Engineer: The target is a MoaD/ThiS family protein from a Candidatus Bathyarchaeota archaeon, possibly a single domain of it: MDKYCKHFIVVKFMAILRRTALRPIILFDINEIKLKDLIKIIVLMSNQEFNKRFVFNNLLSSDILVFINGVEIGVLNGLDTILKQGDEVIFLPVVHGGGRSYLIPL

The starting nanobody, numbered sequentially along its chain, is: QVQLVESGGGLVQAGDSLRLACAASGINLRGFDVGWFRQAPGKEREYIARISLIGGTTYYADSVKGRYTISRDNAKNTAYLQMNSLKPEDTANYYCAADVIVSTRDGTEEYDYWGQGTQVTVSS

Backbone model:
């Protein structure tokens, strides 16, 4: 059992986001936070190359899927969904065909 | 290869100021919480300051509060510790450290990368 996953919000980046992220997995020691506020933090900690793909006009790019504990946020509360300790957040960019659009994180 | 290198230490007189720098390579410090620690001879390592990206949280030990300021310059990949009104009891080896867990505030065992230290000696 990974002790880090029990007490943290775990963020994972897939595909092209993983290649430019500072780390492929980030652990946040935060009790509770809205997804949109966590995204702002991710933008602040990330380099310009990552952010060119991650955001558009300071909003999450519309071609990035977000899964919380395997559930796509459109079925939840979207960007207003509340994250709690132990939650896993996956950011998966949409592939325009011919690409590797897999949900397998690593 | 991850490396943290402290600089700016030296011999100063009580009341003087020093600024320590912690230059990083192999990681981008903006993605880490950064802490400063010190260890005087014969004493345990003391956790003295922390800077975190989340909420702009800054921690200071009571022994240094009001006299020390932690900061960072992301363009230079460097963290700083400004030390003012230095006292002989501030004499110690000073270490910077970086933590992969964002917002942790405790303990040397929770920091993943460490510098080798820079000596600060404050004479009366």
């Amino acid at each position: 059992m990974d002790k880090y996953c029990k007490h943290f919000i775990v963020v994972k980046f897939m595909a092209i986001l993983r290649r430019t992220a500072l780390r492929p997995i980030i652990l946040f020691d935060i009790n509770e936070i809205k997804l949109k506020d966590l995204i702002k933090i991710i933008v602040l900690m990330s380099n310009q190359e990552f952010n060119k793909r991650f955001v558009f006009n300071n909003l999450l790019s519309s071609d990035i899927l977000v899964f919380i504990n395997g559930v796509e946020i459109g079925v939840l509360n979207g960007l207003d969904t509340i994250l709690k300790q132990g939650d896993e957040v996956i950011f998966l960019p949409v592939v325009h065909g011919g690409g590797r659009s897999y949900l397998i994180p690593l | 290869q991850v490396q943290l290198v402290e600089s700016g230490g030296g011999l100063v007189q009580a009341g003087d100021s020093l600024r320590l720098a912690c230059a990083a390579s192999g990681i981008n410090l903006r993605g880490f919480d950064v802490g400063w620690f010190r260890q005087a001879p014969g004493k345990e390592r003391e956790y003295i300051a922390r800077i975190s990206l989340i909420g702009g949280t800054t921690y200071y030990a009571d022994s240094v509060k009001g006299r020390y300021t932690i900061s960072r310059d992301n363009a230079k990949n460097t963290a700083y510790l400004q030390m003012n009104s230095l006292k002989p009891e501030d004499t110690a080896n000073y270490y910077c450290a970086a933590d992969v867990i964002v917002s942790t505030r405790d303990g040397t065992e929770e920091y993943d990368y460490w510098g080798q230290g820079t000596q600060v000696t404050v004479s009366s």

How does it sit?

Analyst: Every structure and binding outcome here is computed, and none is measured. The binder's CDR3 lies along a target strand, where V102 pairs backbone to backbone with target L27 and D29 and rests against F28. In CDR2, L53 covers the target's helical M45, while I54 meets I30 and I41. CDR1 reaches the target loop bearing L22 and R23.

Engineer: Taking that as the incumbent, our best design so far, what does V102→K in CDR3 do?

Analyst: Computed binding goes down. Valine pairs with the target strand and touches F28, whereas the lysine mutant has no reliable placement. A long, charged side chain probably suits that aromatic neighbour less than a compact, strand-favoring one.

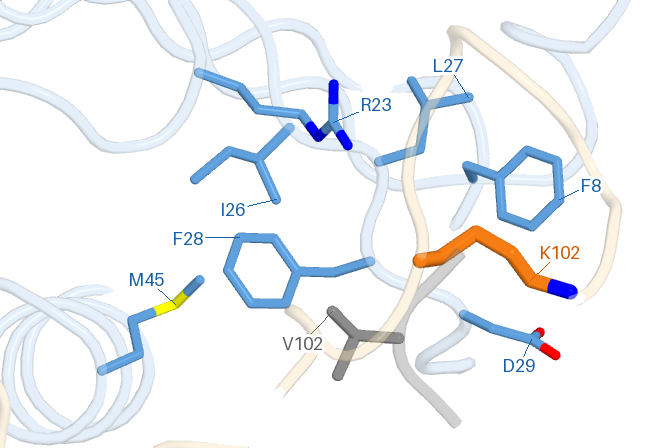
V102→K near target L27, F28 and D29, with the old side chain gray, the new one orange and target residues blue. Only one of the repeated predictions is pictured each time, with dashes for its possible hydrogen bonds; only those that persist from model to model count as bonds in the text.

Engineer: What about L53→Y in CDR2?

Analyst: That mutant is predicted to bind more weakly. Leucine makes a nonpolar contact with target M45, but with tyrosine the complex becomes uncertain. The larger, rigid ring may fit poorly against the helix.

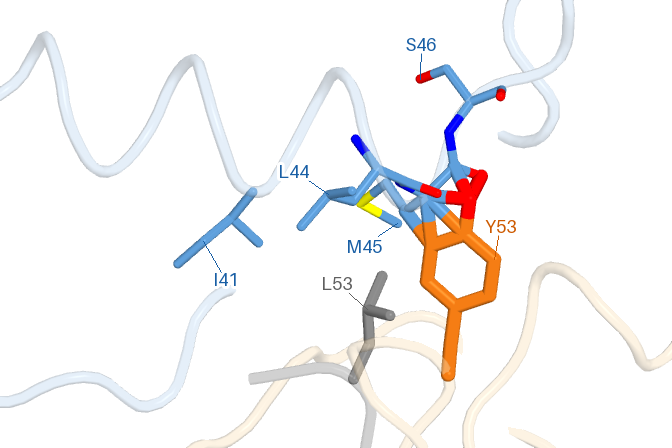
L53→Y beside target I41, L44 and M45.

Engineer: And T104→E in CDR3?

Analyst: Computed binding goes up, making this the incumbent. Threonine only grazes target D29. Glutamate pairs with D29 through the backbone, lies against I30 and hydrogen-bonds to the backbone of N31. The binder's R105 also gains a salt bridge with D29, so the benefit may come from seating this whole stretch better.

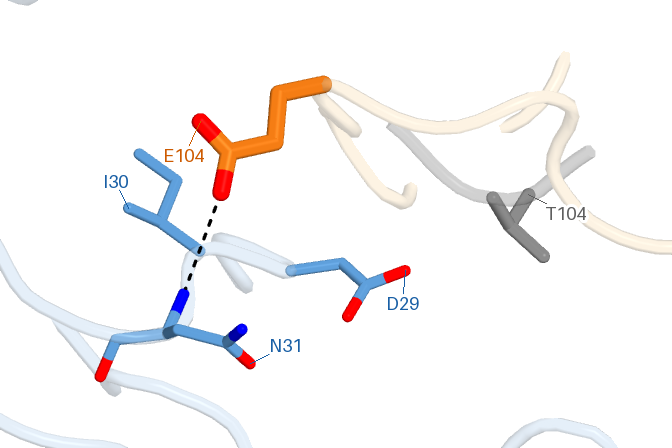
T104→E by target D29, I30 and N31, with the old binder laid onto the new pose.

Engineer: How does G31→L in CDR1 fare?

Analyst: Weaker binding is predicted. Leucine keeps glycine's backbone hydrogen bond to target R23 and adds packing against L22 and R23, so the contacts don't explain the drop. Perhaps the loop needs glycine's conformational freedom.

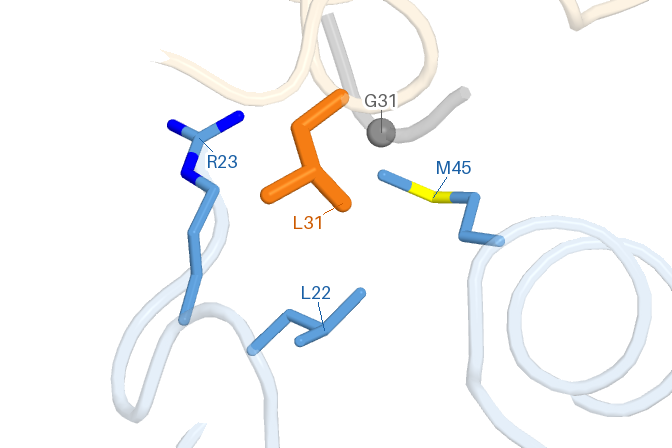
G31→L near target L22, R23 and M45.

Engineer: Suppose we combine R30→F/L53→F/D112→E, one in each CDR.

Analyst: Computed binding falls sharply. In the incumbent, R30 and L53 both lean on target M45, while D112 forms a salt bridge with K3 and a hydrogen bond with Y4. The mutant yields no dependable arrangement. Two new rings could crowd the helix, but this combination cannot assign blame.

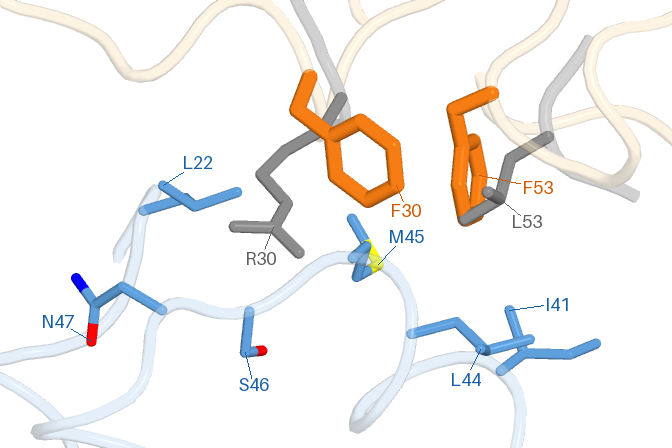
R30→F and L53→F around target L22, L44, M45 and S46.

Engineer: What happens with V100→T/E104→D/E110→D, all in CDR3?

Analyst: The mutant is predicted to bind much more tightly, and all three replacements enter the incumbent. T100 keeps valine's backbone hydrogen bond to target R23 and packs against R23 instead of Y4. D104 holds on to D29 and I30, though the bond to N31 goes. D110 stays on target K3, with less hydrogen bonding, but escapes the glutamate's closeness to the like-charged D2. The binder's R30 also picks up a hydrogen bond to the backbone of target S46. Relief of repulsion is a plausible contributor, though no replacement is isolated.

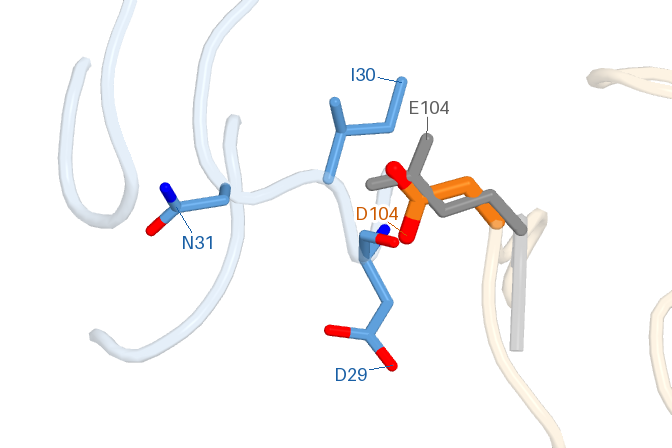
E104→D next to target D29, I30 and N31.

Engineer: Staying in CDR3, what about S103→H?

Analyst: There is a large drop in computed binding. Histidine touches and hydrogen-bonds to target D29, just as serine does, but the binder's D104 loses its backbone pairing with D29 and R105 stops packing there. The bulkier ring seems to unseat its neighbours.

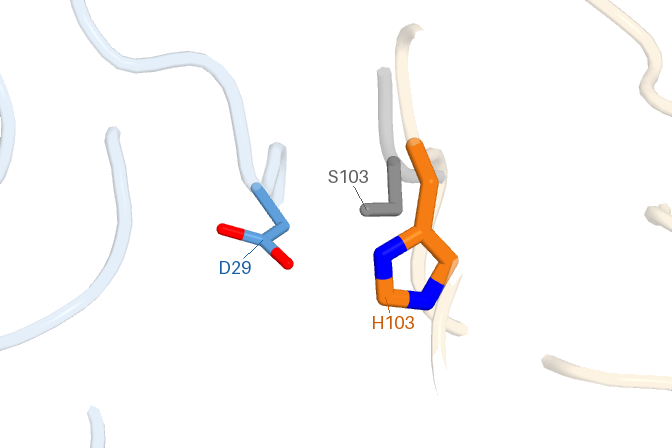
S103→H with target D29.

Engineer: And V102→H?

Analyst: This one is expected to bind far more weakly. Histidine preserves valine's strand pairing and F28 contact, even adding a hydrogen bond to target R23 and contact with M45. Meanwhile, the binder's R30 loses its bond to S46. That hardly accounts for so large a fall, but together with lysine it suggests that bigger, polar side chains sit badly here.

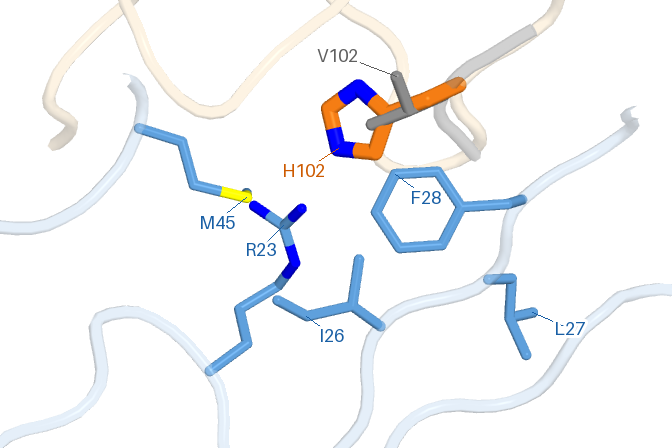
V102→H among target R23, L27, F28 and M45.

Engineer: What comes of R30→L/T100→L/I101→P, across CDR1 and CDR3?

Analyst: Computed binding goes down steeply. In the incumbent, R30 engages target M45 and S46, T100 holds R23, and I101 nestles against K3, F8 and L27. The mutant cannot be placed with confidence. Leucine lacks arginine's side-chain hydrogen donors, and proline could distort the backbone beside the strand pairing, but their effects can't be separated.

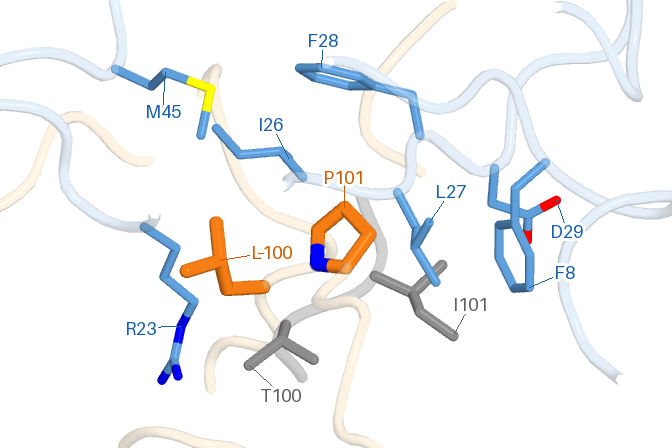
I101→P and T100→L near target F8, R23 and L27.

Engineer: What does L53→F do by itself?

Analyst: It is predicted to bind much more weakly. Leucine's contact with target M45 gives way to an unresolved binding mode. This replacement could therefore have sufficed to sink the earlier triple mutant containing it. Since phenylalanine has no hydroxyl, the trouble it shares with tyrosine is probably the ring.

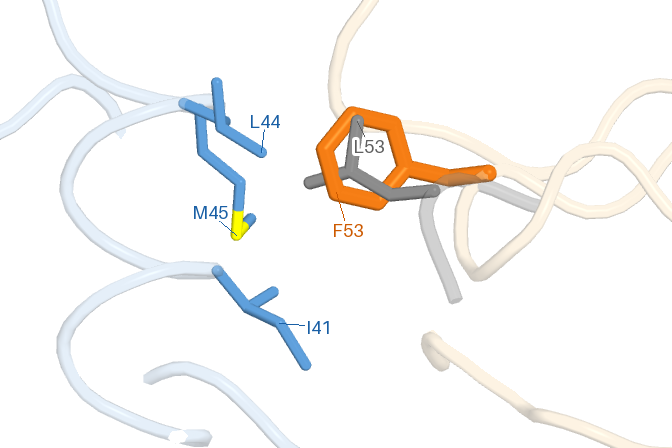
L53→F beside target I41, L44 and M45.

Engineer: How about T100→N in CDR3?

Analyst: Computed binding is about unchanged, so the incumbent keeps threonine. Asparagine retains the backbone hydrogen bond to target R23 and trades packing on R23 for a hydrogen bond to Y4. The binder's R105 also gains a bond to N31. Either small polar residue appears acceptable.

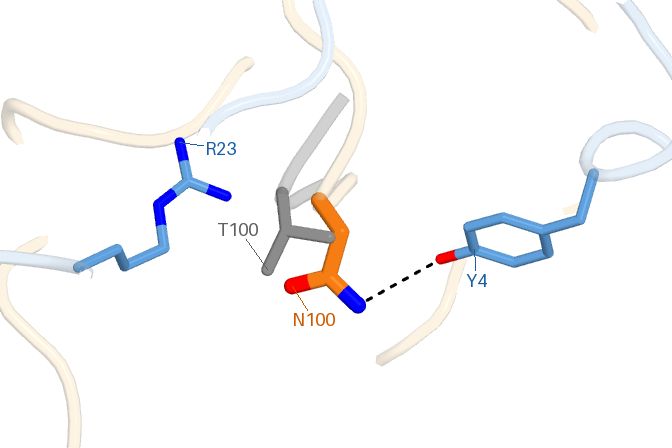
T100→N with target Y4 and R23.

Engineer: And R105→L, further along that loop?

Analyst: Predicted binding weakens greatly. Arginine lies against target D29 and forms a salt bridge with it, while leucine finds no lasting contact. The binder's D104 loses its backbone pairing with D29 too, suggesting that the charge pair helps hold the adjoining backbone in place.

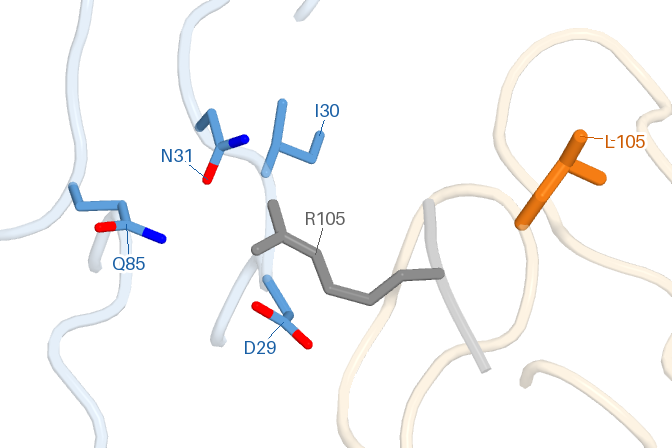
R105→L near target D29, I30 and N31.

Engineer: Consider F32→H/L53→V/I101→T, spread over the CDRs.

Analyst: Computed binding goes down a long way. H32 hydrogen-bonds to target R23 where phenylalanine packs against it. V53 only brushes I41 and M45, lacking leucine's firmer hold on M45. T101 keeps F8 and L27 but loses K3, and the binder's R105 no longer packs against D29. Thinner nonpolar packing is a reasonable suspect, without singling out any replacement.

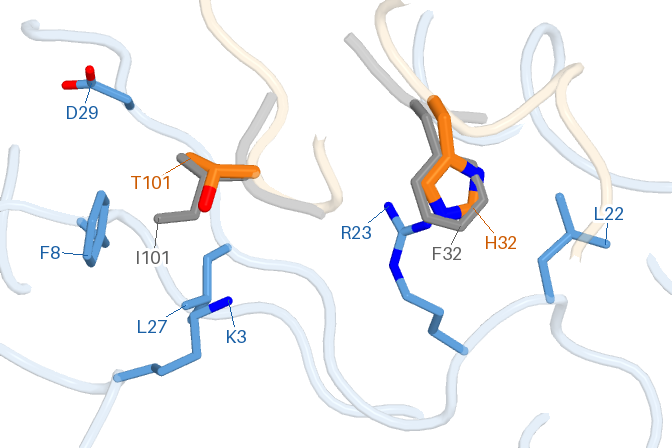
I101→T and F32→H near target K3, F8, R23 and L27.

Engineer: What about L53→I?

Analyst: It is predicted to bind more tightly and becomes the incumbent. Both isomers rest on target M45, so the contacts offer no clear reason. Isoleucine branches closer to the backbone and may fit the helix better, while keeping more reach than valine and avoiding aromatic bulk.

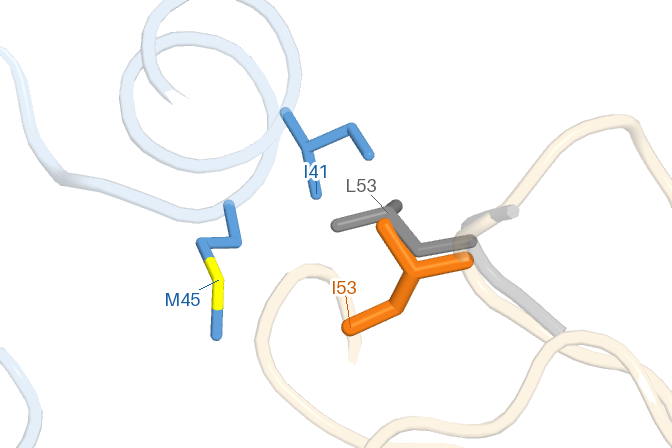
L53→I against target I41 and M45.

Engineer: How does V102→P compare?

Analyst: Computed binding goes down. Proline still touches target F28 and pairs with D29, but the backbone bond to L27 disappears, as expected for a residue without an amide hydrogen. The binder's G31 also lets go of R23. New contacts from its I101 to F28 and D29 apparently don't compensate.

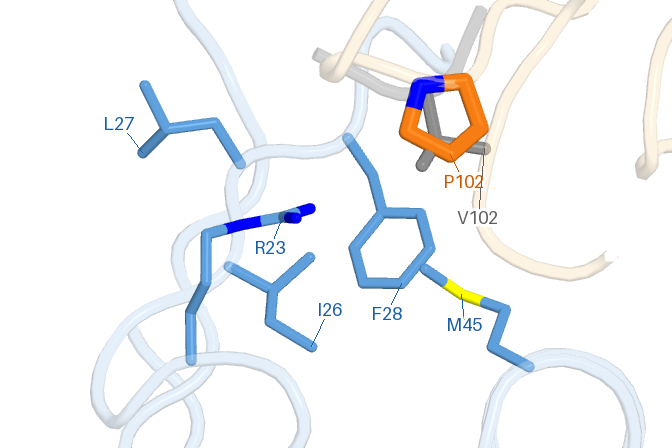
V102→P by target R23, L27 and F28.

Engineer: And F32→G in CDR1?

Analyst: Much weaker binding is predicted. Phenylalanine covers target L22 and R23, whereas glycine makes no persistent contact. Elsewhere the binder's N28 reaches L22, I53 reaches L44 and I101 reaches Y4, but these seem a poor substitute for the ring, which may also brace CDR1.

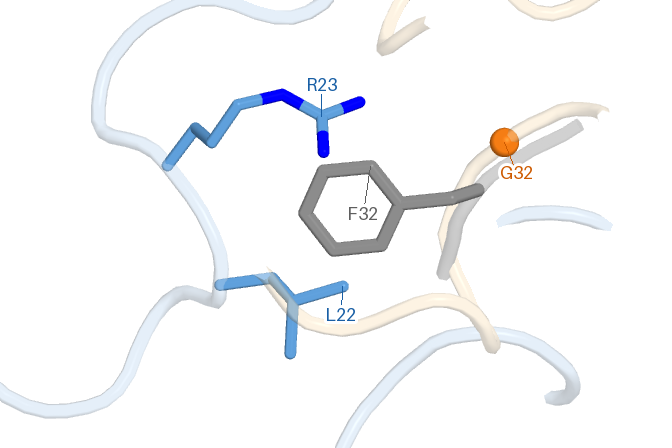
F32→G beside target L22 and R23.

Engineer: Which design comes out best overall?

Analyst: The one carrying L53→I/V100→T/T104→D/E110→D relative to the start. It is predicted to bind much more tightly than the starting design, with a confidently modelled interface. Its sequence is: QVQLVESGGGLVQAGDSLRLACAASGINLRGFDVGWFRQAPGKEREYIARISIIGGTTYYADSVKGRYTISRDNAKNTAYLQMNSLKPEDTANYYCAADTIVSDRDGTEDYDYWGQGTQVTVSS

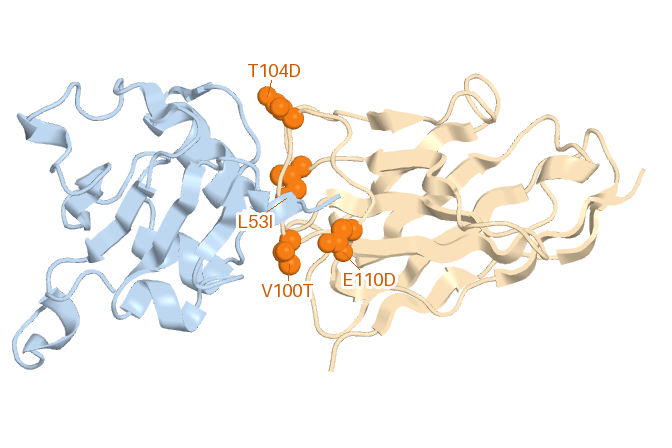
The final complex, with the target pale blue, the binder pale orange and side chains that differ from the start as orange spheres.

Engineer: So what does this target want from a binder?

Analyst: The predictions favor a CDR3 that pairs its backbone with target L27 through D29. On the binder, that means compact valine at 102, small serine at 103, an acidic residue at 104 and arginine at 105 to meet target D29. Binder position 100 accepts threonine or asparagine, and I101 packs against target F8 and L27. Binder aspartates 99, 110 and 112 gather around target K3, although their separate contributions are untested.

Around that core, they favor isoleucine at binder position 53 against target M45, with I54 alongside, and the binder's G31 and F32 against the loop at target L22 and R23. They disfavor aromatic rings at 53, bulk at 31 or 103, lysine, histidine or proline at 102, and stripping away the ring at 32 or the charge at 105. Extra contacts alone are a poor guide, since several mutants gain them while computed binding goes down.